Student: Which surface of the target does the binder cover?

Tutor: The target is an Allokutzneria protein of the polyketide cyclase / dehydrase and lipid transport family. The 82-residue minibinder covers an exposed strand, the neighbouring helix and the C-terminal tail. All structures and binding outcomes here are computed, not measured.

Student: The target sequence is MDIPPIRRRAWIATSPANAYDLVADVSRMAEWSPNVVKVAYADNVGPRVGAVFTGVNKVGDRVWESTSRVLTAEPGKEFSWEVGDGVVRWTYSFHANTVVTVDWQVLKLLPAFGSTEEELRRFRRFTAKGIEDTLIALAEAQCTR

The starting binder is MSDKIVRYQLYRKKPDGTREYLAPADPNKEIPVSEMVKEVKEVLKKYPDGAFFVRYEPGDDDPDFIAAFWTIDQLEKAVEND

Predicted starting complex, target first:
Amino acid sequence: MDIPPIRRRAWIATSPANAYDLVADVSRMAEWSPNVVKVAYADNVGPRVGAVFTGVNKVGDRVWESTSRVLTAEPGKEFSWEVGDGVVRWTYSFHANTVVTVDWQVLKLLPAFGSTEEELRRFRRFTAKGIEDTLIALAEAQCTR
Amino acid sequence: MSDKIVRYQLYRKKPDGTREYLAPADPNKEIPVSEMVKEVKEVLKKYPDGAFFVRYEPGDDDPDFIAAFWTIDQLEKAVEND
């Protein structure tokens, strides 16, 4: 039993370099992502391959921490990270004029994701909604009169 | 190419932070992208406070494209870059 990957795309009224900077500055993630309370790079190392960042997330009364490691950090092209010990992979890709693509994939099933097909589908729908809200927030914030 | 058949949902963000659904009256309506653009342009005349859409291929519950805009020029740029 697996969870199908998610892909979402949005046009964002800014340059690919700026869109990358917004996403790669993980301290700003709470501005766009609805369930994120705060995120920071360990030791202020910034967005580079191998950098570690930690986040605090909240949904209702549930609060949890996550630790992530940057896999790719190519300004204006791609920023990606892996959550936990190879559990989830996030990839933001940036294309000219600027379309931002978010790819999310589960690499390892954890009990917290659910145990039935219905529970796994609910987890995926919840995640997909979060991605959509993030992209809408980014698009709105960069769209000016 | 630009006339593929889609469904769309157009919203604006209200001052209280919630989303207001603007169009189309039937959210399951299937139309060419070129006709979607015409409909959105008409709605923007009534609601000049900016808007965003979420777009789907027919029969797909996962959106394939999202865009936000204040002006008709921005709407056109978004669709051109799809």
């Amino acid at each position: 039993m697996d969870i199908p990957p998610i892909r979402r795309r949005a046009w964002i009224a800014t340059s690919p370099a700026n869109a990358y900077d917004l996403v790669a500055d993980v301290s700003r993630m709470a501005e766009w992502s609805p369930n994120v309370v705060k995120v920071a790079y360990a030791d202020n190392v910034g967005p580079r391959v191998g950098a570690v960042f930690t986040g605090v997330n909240k949904v209702g009364d549930r609060v949890w921490e996550s630790t992530s490691r940057v896999l790719t950090a190519e300004p204006g092209k791609e920023f990606s990270w892996e959550v936990g010990d190879g559990v989830v992979r996030w990839t933001y890709s940036f294309h000219a004029n600027t379309v931002v693509t978010v790819d999310w994939q589960v690499l390892k099933l954890l009990p917290a994701f659910g145990s039935t097909e219905e529970e796994l589908r609910r987890f995926r729908r919840f995640t997909a909604k979060g991605i959509e809200d993030t992209l809408i927030a980014l698009a709105e914030a960069q769209c000016t009169r | 190419m630009s006339d593929k058949i889609v469904r769309y949902q157009l919203y604006r963000k209200k001052p209280d932070g919630t989303r207001e659904y603007l169009a189309p009256a039937d959210p399951n309506k299937e139309i060419p992208v070129s006709e979607m653009v015409k409909e959105v342009k008409e709605v923007l005349k009534k609601y000049p406070d900016g808007a965003f859409f979420v777009r789907y291929e027919p029969g797909d519950d996962d959106p394939d494209f999202i865009a936000a805009f204040w002006t008709i020029d921005q709407l056109e740029k978004a669709v051109e870059n799809d």

The first mutant is F65L/K77W. Binder Phe65 lies against target Arg9, Trp11 and Val99, and Lys77 against Trp11. Is tighter binding predicted?

Tutor: No, much weaker. Trp77 reaches target Trp11, Asn97 and Val99, but Leu65 keeps only Arg9. The binder shifts, which may explain why its Ala68 leaves the target helix.

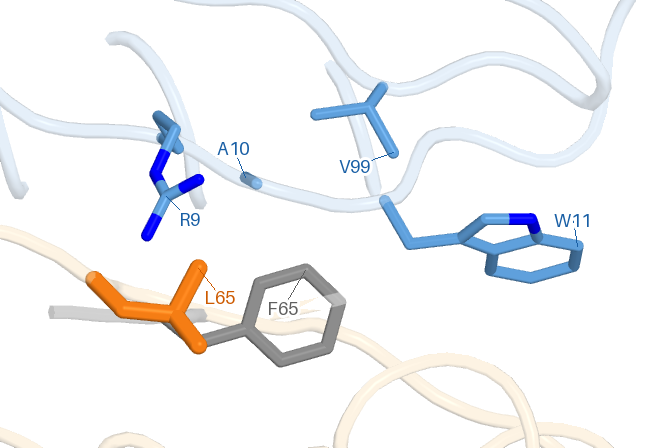
F65L near target Arg9, Trp11 and Val99, with the old side chain gray, the new orange and the target blue. These views use one predicted model apiece and draw its polar contacts as dashes; the text counts only contacts that most of the models share.

Student: In A67Y/D82Y, Ala67 grazes target Trp11 and Asp82 pairs with target Arg9. Enhancing, neutral or detrimental?

Tutor: Strongly detrimental, as modelled. Tyr67 packs against Trp11, but Tyr82 finds no steady partner. Losing the salt bridge and binder Ile66's backbone hydrogen bond to Trp11 may outweigh that packing.

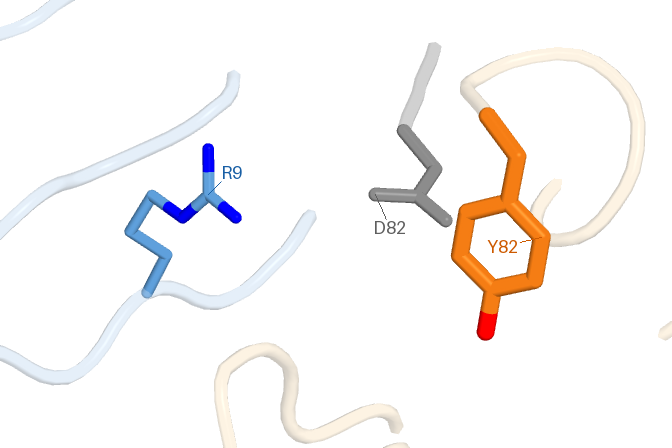
D82Y near target Arg9.

Student: Good or bad: K13H/F69K? Lys13 forms a salt bridge with target Glu140, and Phe69 brushes target Cys143.

Tutor: Very bad, by prediction. Lys69 rests on Cys143, but the shorter, mostly neutral His13 loses Glu140. Binder Ala68 also leaves the helix, so the damage probably spreads.

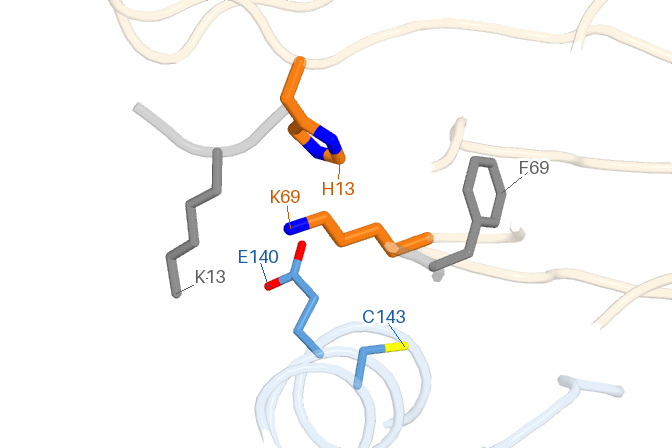
F69K and K13H near target Glu140 and Cys143.

Student: Does F69L/N81Y hurt or help? Besides Phe69, it replaces Asn81, which touches target Trp11 and hydrogen-bonds to the target backbone at Asn97.

Tutor: It is expected to hurt badly. Leu69 still only brushes Cys143, while Tyr81 moves onto target Arg9 and Val99. That packing may not repay the hydrogen bonds lost by binder positions 81 and 70.

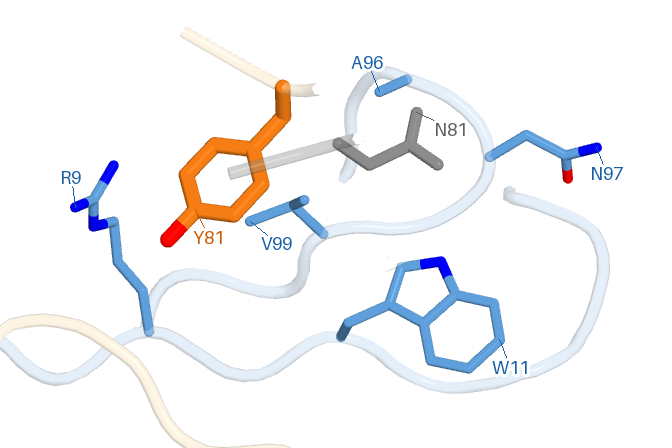
N81Y near target Arg9, Trp11, Asn97 and Val99.

Student: What's the verdict on F52K/A68S? Phe52 sits on target Ile136, and Ala68 on target Ala139 and Glu140.

Tutor: Unfavourable, with far weaker predicted binding. Lys52 still meets Ile136, but Ser68 makes only glancing contacts. Both mutations add polarity against a largely nonpolar stretch of helix, a plausible cost.

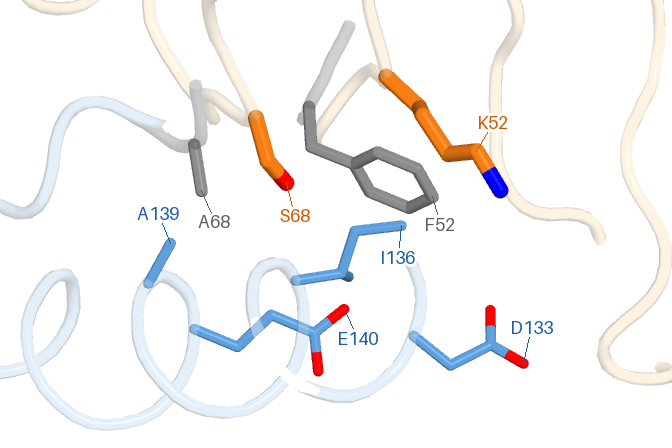
A68S and F52K near target Ile136, Ala139 and Glu140.

Student: If we make P63L/A78L, do we lose affinity? Pro63 touches target Arg8 and Glu132, and Ala78 target Trp11.

Tutor: Yes, predicted affinity falls steeply. Leu63 only skims target Arg7 and Arg8. Leu78 keeps Trp11, but binder Lys77 loses it, perhaps displaced by its bulkier neighbour.

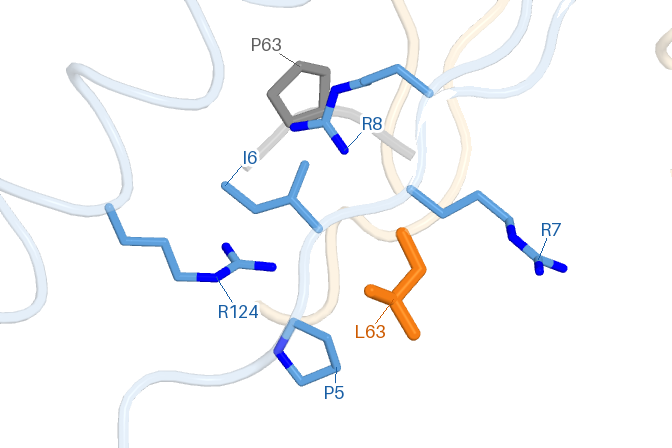
P63L near target Arg7 and Arg8, with the old binder overlaid on the new pose.

Student: Does P63V/A78R, replacing those same residues, bind more tightly than the current lead?

Tutor: No, far less tightly in the prediction. Val63 keeps only target Arg8. Arg78 touches target Trp11, while binder Lys77 and Asn81 both lose it, again suggesting crowding.

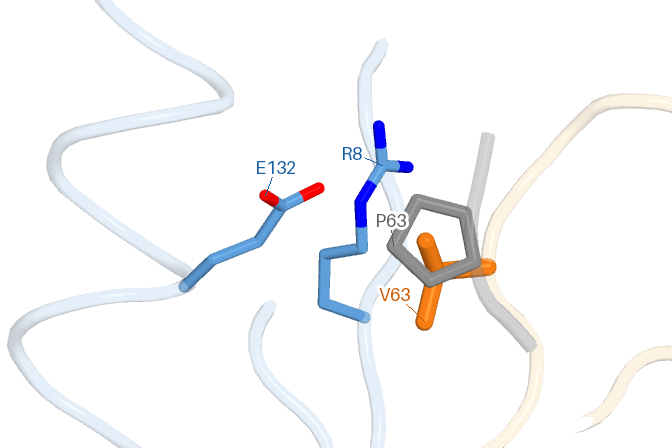
P63V near target Arg8 and Glu132.

Student: How would you classify P63K/N81D, which changes that proline and the asparagine bonded to target Asn97?

Tutor: As strongly detrimental to computed affinity. Lys63 has no lasting contact, and Asp81 hardly reaches target Trp11. Aspartate lacks the amide that can donate a hydrogen bond, and proline's rigidity may have shaped the binder's loop.

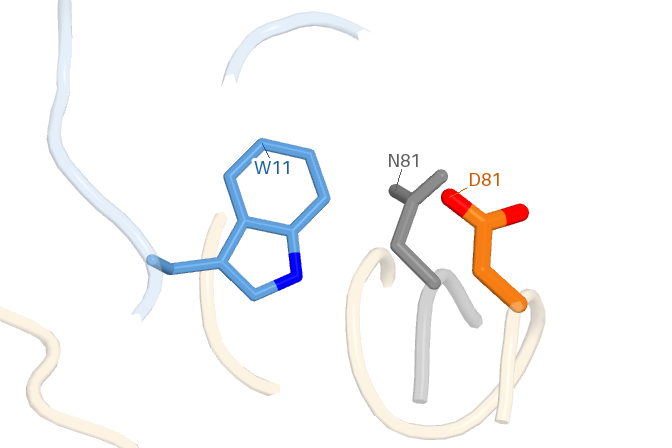
N81D near target Trp11, with the old binder overlaid on the new pose.

Student: Is P63K/A78W good or bad? It alters the contacts with target Arg8, Glu132 and Trp11 again.

Tutor: Very bad for predicted binding. Lys63 just grazes target Arg7 and Arg8, where like charges could repel. Trp78 meets Trp11, but binder Asn81 loses it and Asp82 loses its salt bridge. These paired mutations cannot separate the roles of positions 63 and 78.

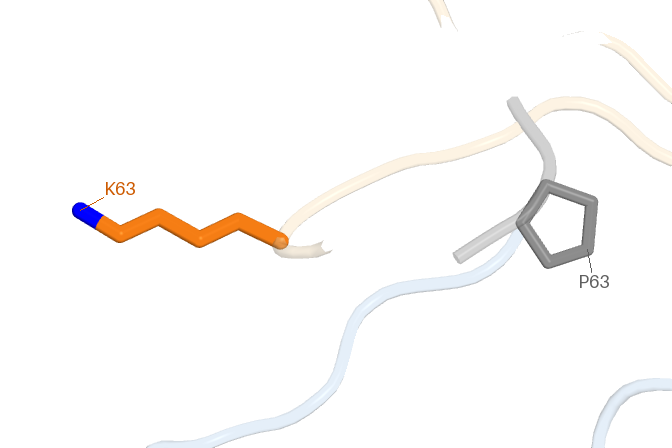
P63K, with the old binder overlaid on the new pose.

Student: Does D49W/Q74L hurt or help? Asp49 brushes target Arg145, while Gln74 touches target Trp11 and Cys143 and hydrogen-bonds to the backbone of target Thr144.

Tutor: It hurts modelled binding greatly. Trp49 adds no real contact, and Leu74 keeps only Cys143. Leucine's side chain cannot hydrogen-bond, which probably loosens the hold on the tail.

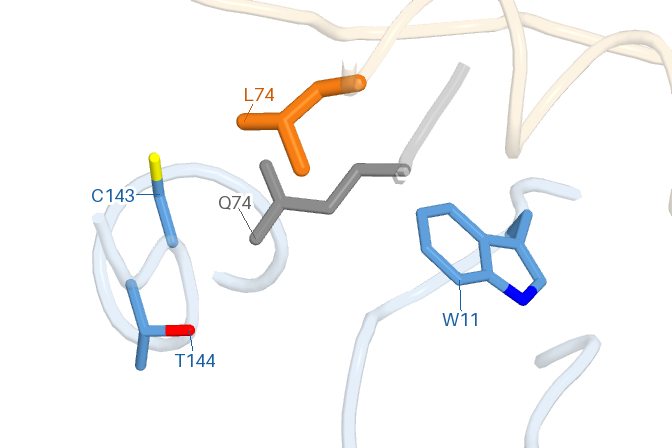
Q74L near target Trp11, Cys143 and Thr144.

Student: And the verdict on F52R/D62H? Phe52 covers target Ile136, and Asp62 pairs with target Arg8 and Arg124.

Tutor: Unfavourable, with a large predicted loss. Arg52 trades Ile136 for a salt bridge to target Glu140. His62 stays against Arg8 without the charge pairing, so the exchange seems a poor one.

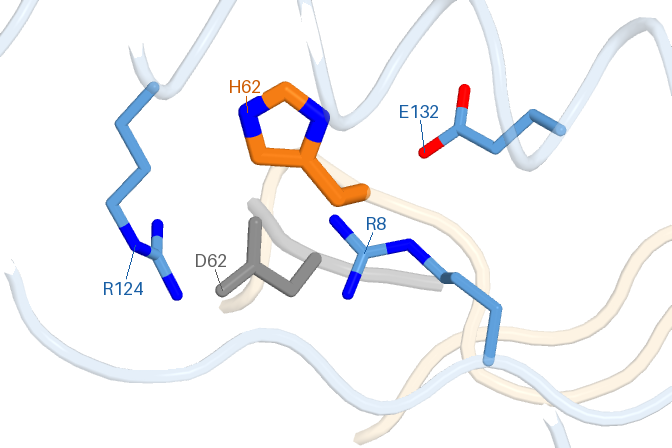
D62H near target Arg8, Arg124 and Glu132.

Student: Do we lose affinity with F65Y/F69Y? Phe65 spans target Arg9, Trp11 and Val99, and Phe69 skims target Cys143.

Tutor: Yes, a great deal by prediction. Tyr69 packs on target Glu140 and Cys143, but Tyr65 scarcely reaches Arg9. Binder Ile66 loses its backbone bond to Trp11, suggesting that the added hydroxyls disturb how the strand sits.

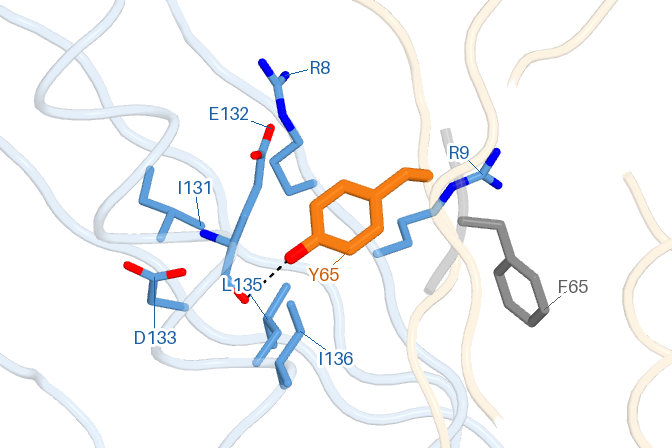
F65Y near target Arg9, Glu132 and Ile136.

Student: Does P48Y/A67I bind more tightly? Pro48 and Ala67 lightly touch target Arg145 and Trp11, respectively.

Tutor: No, it is predicted to bind less tightly, though the drop is smaller than the earlier ones. Tyr48 gains a backbone hydrogen bond to Arg145, and Ile67 has no steady contact. These contacts don't explain the result.

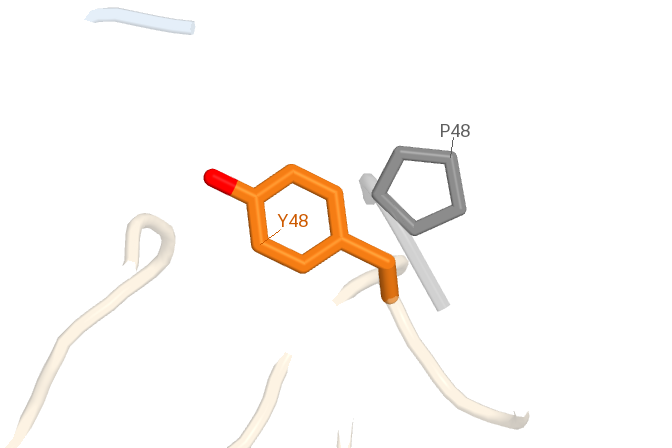
P48Y on the binder.

Student: Classify I66A/A78V. Ile66 pairs its backbone with target Arg9 and Trp11 and packs on target Ala10, Glu132 and Ile136. Ala78 touches Trp11.

Tutor: Strongly detrimental, as computed. Val78 meets Ala10 and Trp11, but Ala66 barely reaches the strand, and the binder shifts. Isoleucine probably anchors the strand pairing by filling the space between the target's strand and helix.

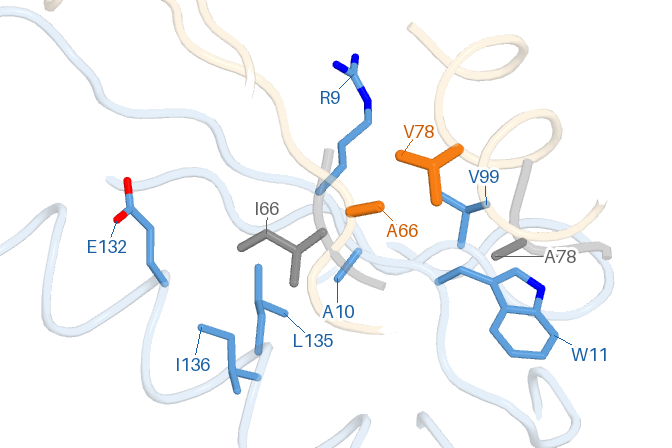
I66A and A78V near target Ala10, Trp11, Glu132 and Ile136.

Student: Good or bad: D64L/W70Y? Asp64 hydrogen-bonds through the backbone to target Arg9. Trp70 lies along target Cys143, Thr144 and Arg145, hydrogen-bonding to the Cys143 backbone.

Tutor: Good for predicted binding, and this becomes the current lead. Leu64 pairs backbones with Arg9 and packs on target Arg8 and Glu132. Tyr70 keeps the tail packing without the hydrogen bond, while binder Ile66 gains target Leu135 and Asp49 bonds to Arg145. Leucine may suit the nonpolar stems of those charged side chains, though neither mutation is tested alone.

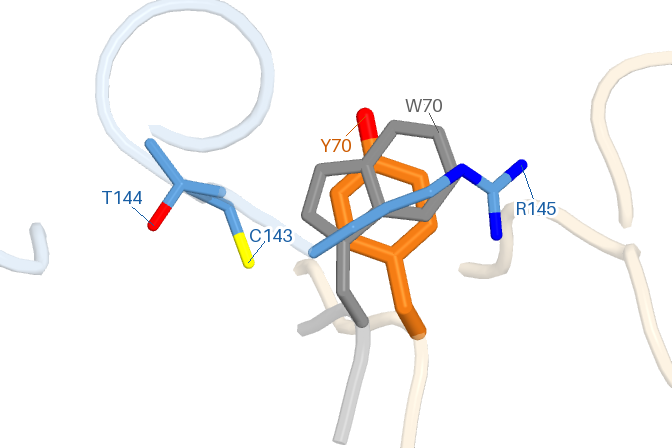
W70Y near target Cys143, Thr144 and Arg145.

Student: Does adding R19H/R55K hurt or help? In this lead, Arg19 pairs with target Asp133, touches target Ile136 and sits near positively charged target Lys129. Arg55 pairs with target Glu132.

Tutor: It helps, by prediction, so both mutations join the current lead. His19 hydrogen-bonds to target Glu140, and Lys55 keeps the Glu132 salt bridge. Relief of repulsion from Lys129 may contribute, but either mutation could be responsible.

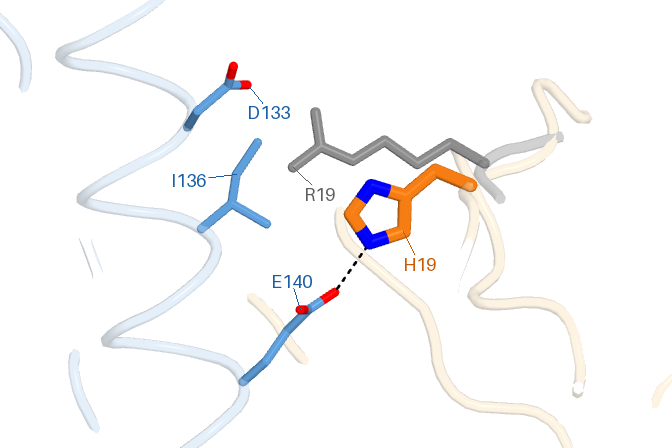
R19H near target Asp133, Ile136 and Glu140.

Student: What's the verdict on D61G/F65H? Asp61 has no steady contact, and Phe65 now covers target Arg9, Ala10, Trp11 and Val99.

Tutor: Neutral. Predicted binding is about unchanged, so the current lead stays. Gly61 has no steady contact either, and His65 keeps only Arg9. Binder Gln74 gains Trp11 while Asp82 loses its salt bridge. The contacts don't explain this tolerance, but it suggests Phe65's broad packing is dispensable in this lead.

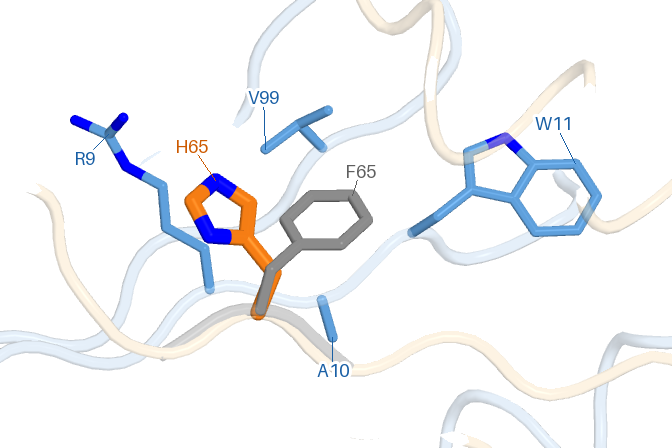
F65H near target Arg9, Ala10, Trp11 and Val99.

Student: Which design is best overall?

Tutor: The one carrying R19H/R55K/D64L/W70Y. It is predicted to bind far better than the start, with a confidently modelled interface.

Its sequence is MSDKIVRYQLYRKKPDGTHEYLAPADPNKEIPVSEMVKEVKEVLKKYPDGAFFVKYEPGDDDPLFIAAFYTIDQLEKAVEND

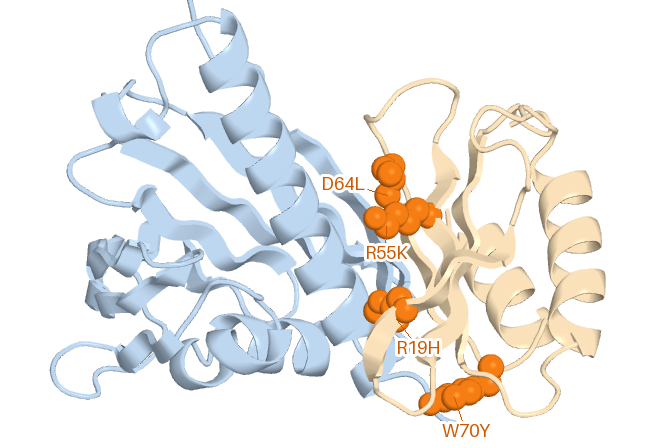
The final complex, with the target pale blue, the binder pale orange and the mutated side chains as orange spheres.

Student: So what does this target want from a binder?

Tutor: The predictions favor a binder strand paired with the backbone of target Arg9 and Trp11. Around it they favor nonpolar side chains: leucine at binder position 64, isoleucine at 66 reaching target Leu135 and Ile136, and a small alanine at 68. Phenylalanine works at 65, as does histidine in one setting.

At the edges, they favor binder Tyr70 and Gln74 along the target's tail, Lys13 and His19 facing target Glu140, and Lys55 facing target Glu132.

They disfavor shrinking binder Ile66, enlarging Ala78 beside target Trp11, replacing Pro63 or putting a positive charge at 52. Each of those warnings rests on paired mutations, but together they suggest that extra bulk is not worth unseating the strand.